# Substitutions in a nanobody designed against a DUF5655 protein

The target was a DUF5655 domain-containing protein from *Roseivirga spongicola*.

Target sequence: MKSKDFEYIYNRVFHSAKRALNKLSMTIEEVDEKRGTIIASTKTSFFGWGEDVSLIFKDLGNKTSVVVQSSSPSQIITWGKNEVNEDQVLEGIYRDLKGL

Starting nanobody, numbered sequentially: QVQLQESGGGLVQAGSSLRLACAATGSIDRVLRSGWYRQAPGKQRGMVAIIRRSGGTNYADSVKGRFTISRDNAKNTVYLQMNSLKPEDTATYYCHAKTLRIIEYEFNQLDYWGQGTQVTVSS

Computed backbone of the complex, before any changes:
């Protein structure tokens, strides 16, 4: 589980996250903009069953806090994939907000 | 607060088919994904198949092409169709549901299990 504060208003960060998830080729399972949540999953890879990737957004006015958690359906294999997924989502949001 | 009830296990000959069912009641709107696991004597419990909210599915390599997971939302029931059964498929099969709840900007994930149903495949 990782978090980052972004110096942008809620709507900017929420929509940036949806774009970032799509660029990462994740499947969006549920979007709830009013509650401030997105549930996504990674695609099946050679090493896994796909991970559950969940986002929580906290509206702080001029800032938005994003919490991301990646978890594996398999009890046996993570190999840091969950941490990589979390980092990639937060970096993807950052790059999208910066126009990169 | 999800209750899972399994049915459909039994003793069959190799090459036969079985269909397992898992009926869910309770707070089923919070179910993130459902699946089937199995455990043979002397082995660890292993994932067989999962189905996500989007309808996306994943299977263990050992069952691909023979097993199909599906969901009937009207009955709140998840099925595992098991075709071309082999003696190696002999196990206790467990239905699983993972729920996600968000409390005060924190994730609360819970796992719910059925009691298990025995599948025995004789040669």
């Amino acid at each position: 589980m990782k978090s980052k504060d972004f110096e942008y208003i809620y709507n900017r960060v929420f929509h940036s996250a949806k774009r970032a998830l799509n660029k990462l080729s994740m499947t969006i399972e549920e979007v709830d903009e009013k509650r401030g949540t997105i549930i996504a999953s990674t695609k099946t890879s050679f090493f896994g069953w796909g991970e559950d990737v969940s986002l929580i957004f906290k509206d702080l006015g001029n800032k938005t806090s994003v919490v991301v958690q990646s978890s594996s359906p398999s009890q046996i294999i993570t190999w840091g994939k969950n941490e990589v997924n979390e980092d990639q989502v937060l970096e993807g949001i950052y790059r999208d907000l910066k126009g990169l | 607060q999800v209750q899972l009830q399994e049915s459909g296990g039994g003793l069959v000959q190799a090459g036969s088919s079985l269909r397992l069912a898992c009926a869910a009641t309770g707070s089923i709107d919070r179910v993130l994904r459902s699946g089937w696991y199995r455990q043979a004597p002397g082995k660890q419990r292993g994932m067989v198949a999962i189905i996500r909210r989007s309808g996306g599915t994943n299977y263990a390599d050992s069952v691909k092409g023979r097993f199909t997971i599906s969901r009937d939302n009207a009955k709140n029931t998840v099925y595992l169709q098991m075709n071309s059964l082999k003696p190696e498929d002999t196990a206790t099969y467990y239905c699983h549901a993972k729920t996600l709840r968000i409390i005060e900007y924190e994730f609360n994930q819970l796992d719910y299990w059925g009691q298990g149903t025995q599948v025995t495949v004789s040669s």

Every structure and binding outcome here was computed, and nothing was measured.

## 1. Asn58 to Asp

Predicted affinity annotation (Asn58 to Asp, binder CDR2): decline from the baseline, the starting design. Asn58 had hydrogen-bonded to target Thr44 and rested against target Trp49. Aspartate kept the bond but lost Trp49, as did binder Ile50, and the pose shifted. A charge may be unwelcome beside this aromatic loop residue.

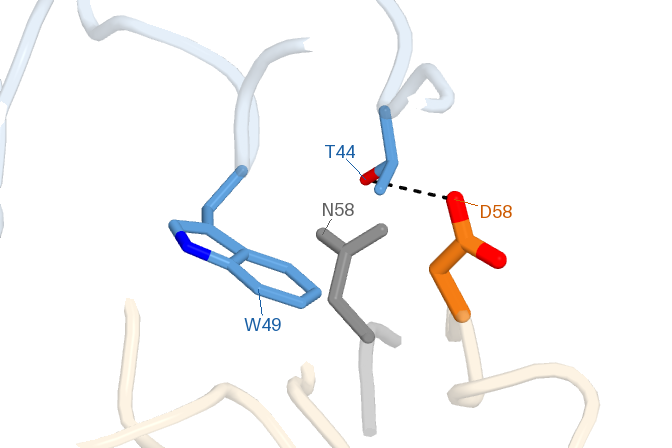
Asn58 to Asp near target Thr44 and Trp49, with the old side chain gray, the new one orange and target residues blue. Dashes in these pictures mark polar contacts in a single prediction; the text follows the consensus of the predictions, so the two can differ.

## 2. Ser54 to Arg

For the Ser54 to Arg variant, predicted affinity held steady, and the baseline was retained. This CDR2 serine had hydrogen-bonded to target Glu29 through both backbone and side chain. Arginine kept the backbone bond and lay against Glu29, but formed no salt bridge despite its complementary charge.

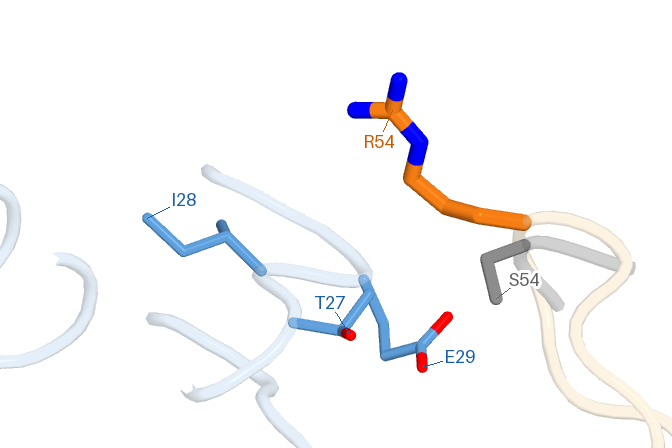
Ser54 to Arg with target Thr27, Ile28 and Glu29.

## 3. Arg52 to Ile

The Arg52 to Ile substitution was predicted to reduce affinity sharply. From CDR2, arginine had packed against target Glu29 and Ser41, hydrogen-bonded to the target's Gly50 backbone and formed a salt bridge with target Asp52. Isoleucine kept only the Glu29 contact. Losing the polar interactions probably outweighed the new contacts with target Pro73 and Ser74 elsewhere.

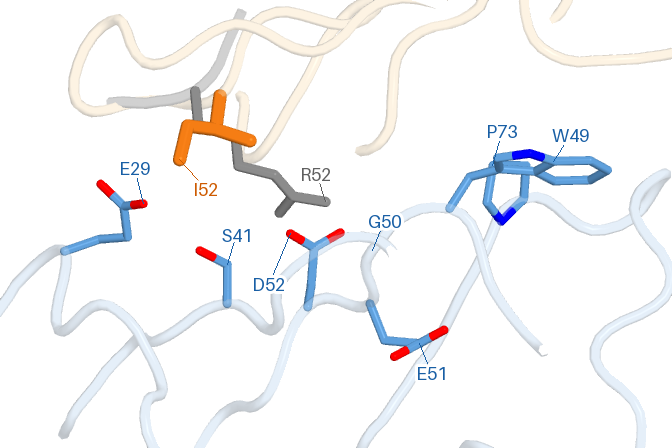
Arg52 to Ile with target Glu29, Ser41, Gly50 and Asp52.

## 4. Asn58 to Leu

Predicted affinity annotation (Asn58 to Leu): decline from the baseline. Leucine touched target Thr44 and Trp49 but could not supply asparagine's hydrogen bond. As with aspartate, binder Ile50 lost its hold on Trp49. The position seemed to suit a neutral amide that could bond and pack without disturbing its neighbor.

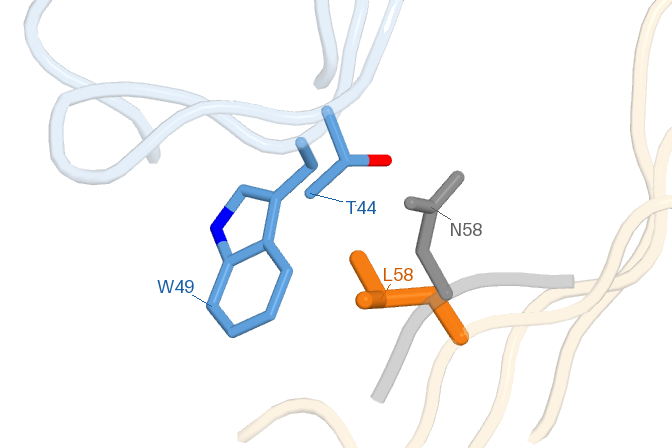
Asn58 to Leu with target Thr44 and Trp49.

## 5. Arg53 to Thr

For the Arg53 to Thr variant, computed affinity was essentially unchanged, so the baseline stood. This CDR2 arginine had lain against target Glu30 in a salt bridge, whereas threonine only grazed target Glu29. The bridge apparently contributed little, as is common for ion pairs that compete with water.

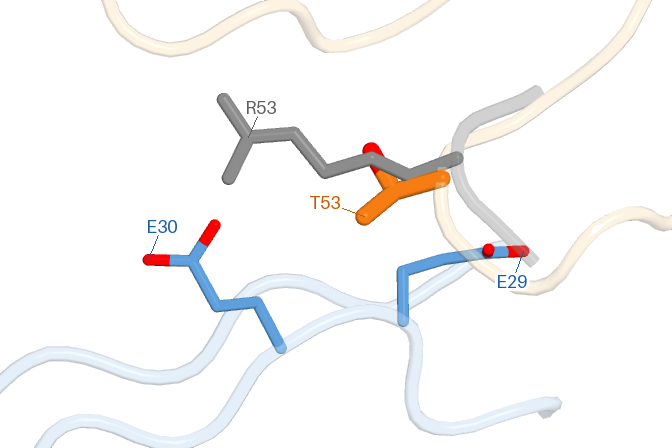
Arg53 to Thr with target Glu29 and Glu30.

## 6. Tyr105 to His

The Tyr105 to His substitution was neutral with respect to predicted affinity and was not kept. Histidine packed against target Ile56 and Lys58, just as the CDR3 tyrosine had. A smaller ring seemed sufficient on this strand.

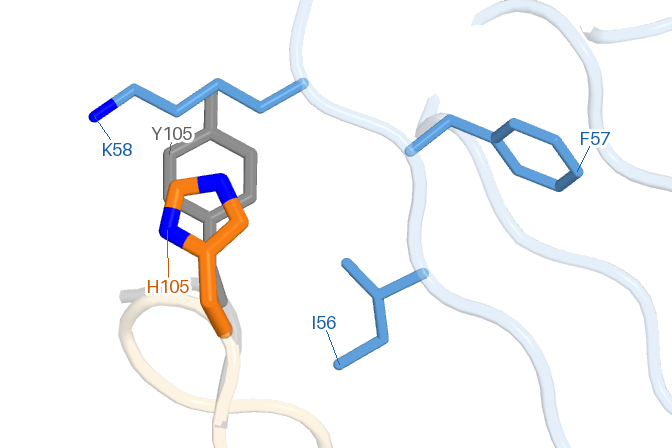
Tyr105 to His with target Ile56, Phe57 and Lys58.

## 7. Ile50 to Tyr

Predicted affinity annotation (Ile50 to Tyr): decline from the baseline. The CDR2 isoleucine had packed against target Trp49, but tyrosine made only glancing contact with target Thr42, Trp49 and Gly50. The pose moved, and binder Arg52 lost its salt bridge and its bond to the target backbone. The ring was probably too bulky to sit where isoleucine had.

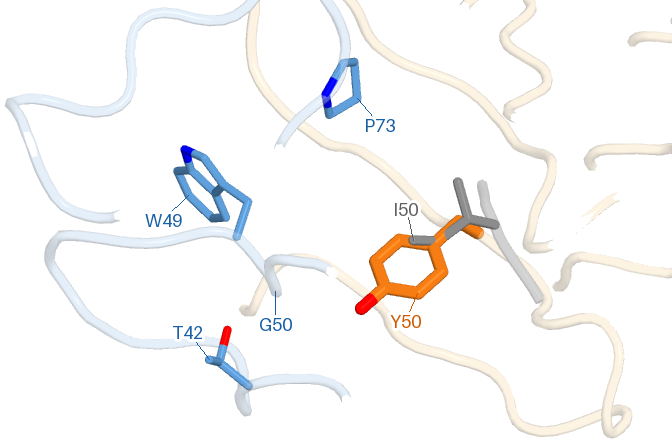
Ile50 to Tyr with target Thr42, Trp49, Gly50 and Pro73.

## 8. Ser54 to Tyr

For the Ser54 to Tyr variant, predicted affinity fell steeply. The complex could not be modelled with confidence, so the fate of serine's hydrogen bonds to target Glu29 was unknown. Size alone was an unlikely explanation, since arginine had been tolerated, though a rigid ring may be harder to accommodate.

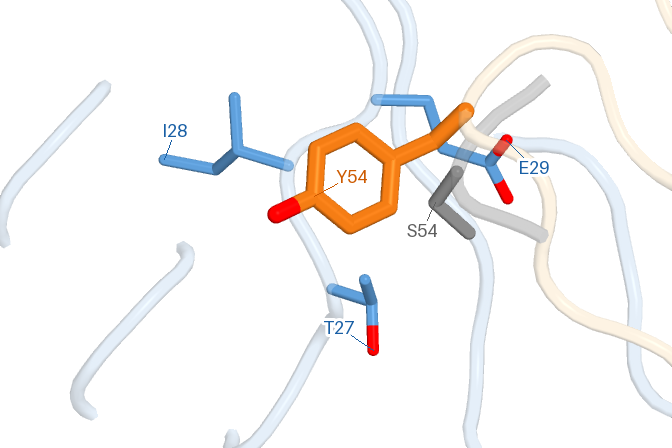
Ser54 to Tyr with target Thr27, Ile28 and Glu29.

## 9. Leu32 to Gly

The Leu32 to Gly substitution left predicted affinity about the same and was not carried forward. The CDR1 leucine had rested on target Ile39, while glycine made no lasting contact. In a shifted pose, binder Ile50 and Asn58 left target Trp49, but binder Arg33 bonded to the target's Gly50 backbone and binder Tyr37 reached target Pro73. These gains may have offset the losses.

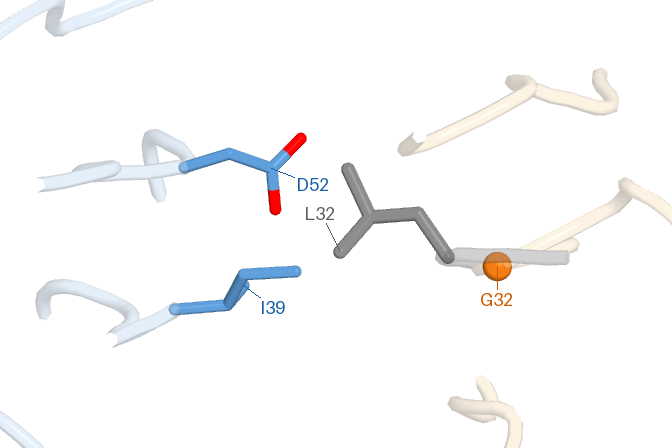
Leu32 to Gly with target Ile39 and Asp52.

## 10. Arg52 to Ser

Predicted affinity annotation (Arg52 to Ser): decline from the baseline. Serine hydrogen-bonded to target Glu29 but gave up arginine's contacts with target Ser41, Gly50 and Asp52. The pose shifted, and binder Ile50 and Asn58 came off target Trp49. The drop was smaller than with isoleucine, perhaps because of the new bond, but both results pointed to a need for arginine's reach and charge.

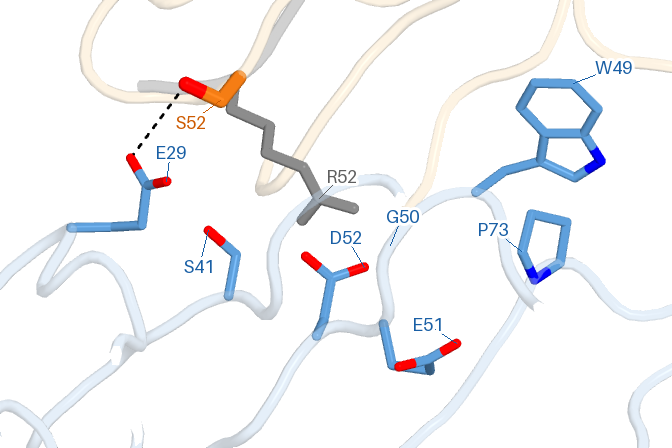
Arg52 to Ser with target Glu29, Ser41, Gly50 and Asp52.

## 11. Tyr105 to Gln

For the Tyr105 to Gln variant, modelled affinity held steady, and the baseline remained. Glutamine stayed against target Lys58 but lost target Ile56, while binder Phe107 lost target Met1. Together with the histidine result, this suggested that position 105 was permissive and needed no ring.

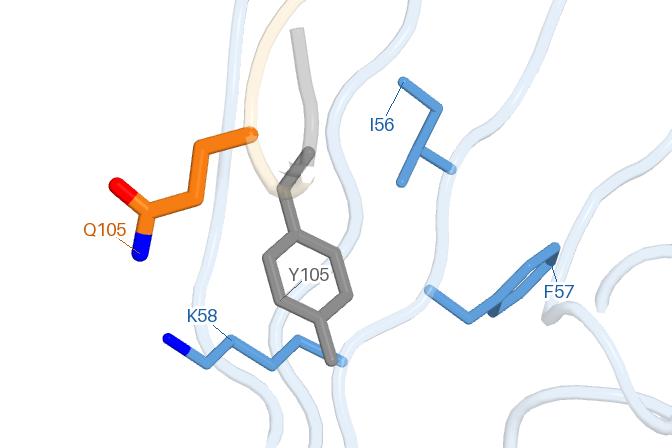
Tyr105 to Gln with target Ile56, Phe57 and Lys58.

## 12. Arg33 to Trp

The Arg33 to Trp substitution had no clear effect on predicted affinity and was not adopted. The CDR1 arginine had formed a salt bridge with target Asp52 and touched target Pro73. Tryptophan instead spread across target Glu51, Asp52, Ser71, Ser72 and Pro73. Its broader packing may have been offset by the lost bridge and by lost contacts from binder Leu32 and Arg52.

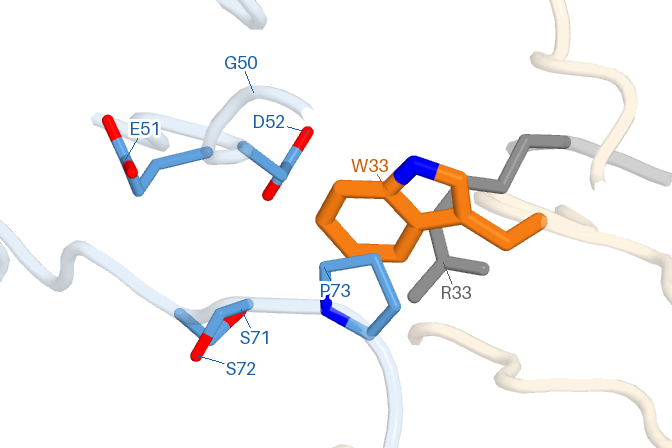
Arg33 to Trp with target Glu51, Asp52, Ser71, Ser72 and Pro73.

## 13. Arg33 to Glu

Predicted affinity annotation (Arg33 to Glu): decline from the baseline. Glutamate abandoned target Asp52 and Pro73 and hydrogen-bonded to target Ser74. The pose changed, taking binder Met47 and Ile50 off target Trp49. Since uncharged tryptophan had been tolerated, repulsion from Asp52 was a likelier cause than the missing salt bridge alone.

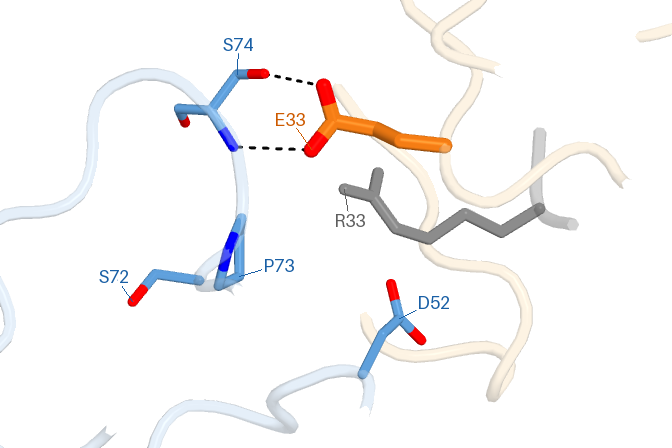
Arg33 to Glu with target Asp52, Pro73 and Ser74.

## 14. Arg53 to Pro

For the Arg53 to Pro variant, predicted affinity improved, and it became the baseline. Proline gave up the salt bridge to target Glu30 and packed against target Glu29. Binder Arg30 reached target Asp32 and binder Lys98 reached target Asp52, while several CDR3 contacts were lost. Threonine had removed the same bridge without benefit, so the gain plausibly came from proline's packing or its stiffening of CDR2.

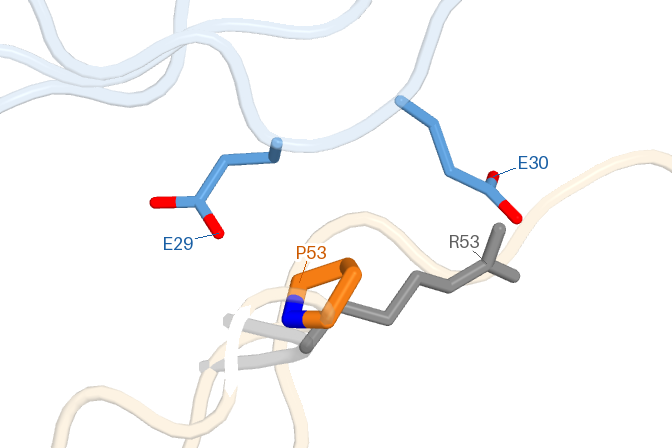
Arg53 to Pro with target Glu29 and Glu30.

## 15. Ser54 to Asn

The Ser54 to Asn substitution, made on the Pro53 baseline, greatly reduced predicted affinity. Asparagine still hydrogen-bonded to target Glu29 but lost serine's backbone bond and packing there. Binder Arg30 also lost its salt bridge to target Asp32. The tolerated arginine had kept the backbone bond, which hinted at its importance, although that variant lacked Pro53.

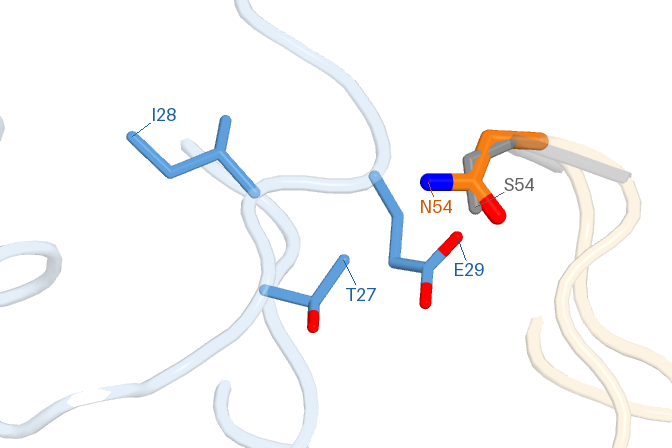
Ser54 to Asn with target Thr27, Ile28 and Glu29.

## 16. Arg33 to Tyr

Predicted affinity annotation (Arg33 to Tyr): improvement over the Pro53 baseline, and the substitution was kept. Tyrosine lost the salt bridge to target Asp52 but stayed against target Pro73, and aromatic rings often pack well on proline. Binder Arg30 gained target Glu30 and Thr37, and binder Leu100 returned to target Ile39. These adjustments may have mattered as much as the ring. Tryptophan had been tried only without Pro53, so the two aromatics were not directly comparable.

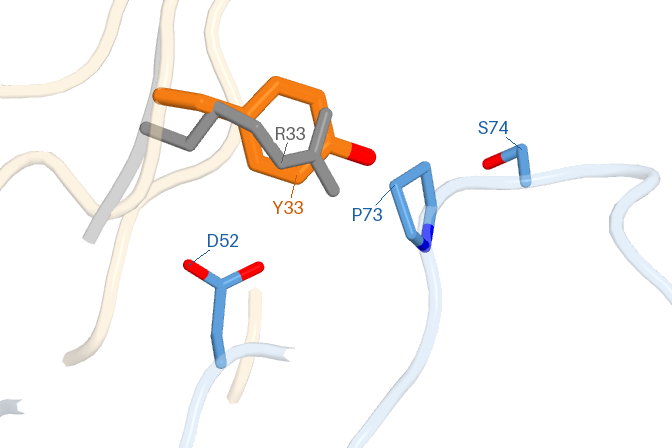
Arg33 to Tyr with target Asp52, Pro73 and Ser74.

## The resulting design

The best design combined Arg53 to Pro with Arg33 to Tyr. Its interface was modelled with confidence, and its predicted affinity was far better than that of the starting nanobody.

Final sequence: QVQLQESGGGLVQAGSSLRLACAATGSIDRVLYSGWYRQAPGKQRGMVAIIRPSGGTNYADSVKGRFTISRDNAKNTVYLQMNSLKPEDTATYYCHAKTLRIIEYEFNQLDYWGQGTQVTVSS

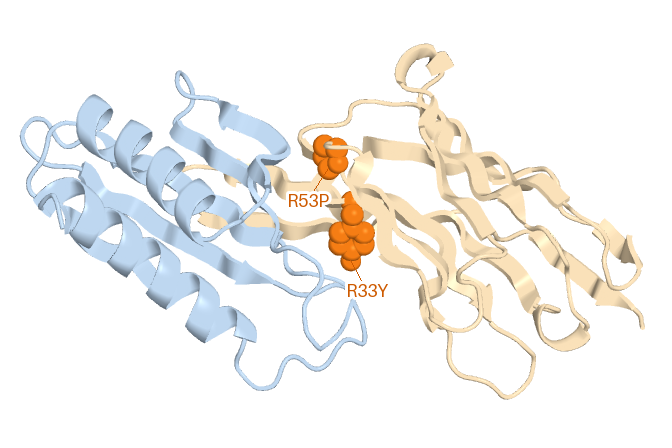
The final complex, with the target pale blue, the binder pale orange and the side chains that differ from the start as orange spheres.

## What the predictions favored

The predictions favored a CDR2 with arginine at 52 to pair with target Asp52, and with proline at 53 and serine at 54 against target Glu29. Around target Trp49, they favored a compact hydrophobic residue at binder position 50 and a neutral amide at 58, alongside framework Met47 and Ala60. With Pro53 present, tyrosine at binder position 33 was preferred to arginine against target Pro73.

Other contacts in the final model were never tested by substitution. Binder Arg30 formed salt bridges with target Glu30 and Asp32, despite lying near target Arg35. In CDR3, Leu100, Ile102 and Phe107 covered a strand surface including target Ile39, Ile56 and Val67, while Gln109 hydrogen-bonded to target Gln69 and Ser71.

Binder positions 32 and 105 tolerated the changes tried, and the salt bridges from 33 and 53 were dispensable. The predictions argued against acidic residues at 33 or 58, leucine at 58, a bulky ring at 50, tyrosine or asparagine at 54, and short, uncharged replacements for Arg52.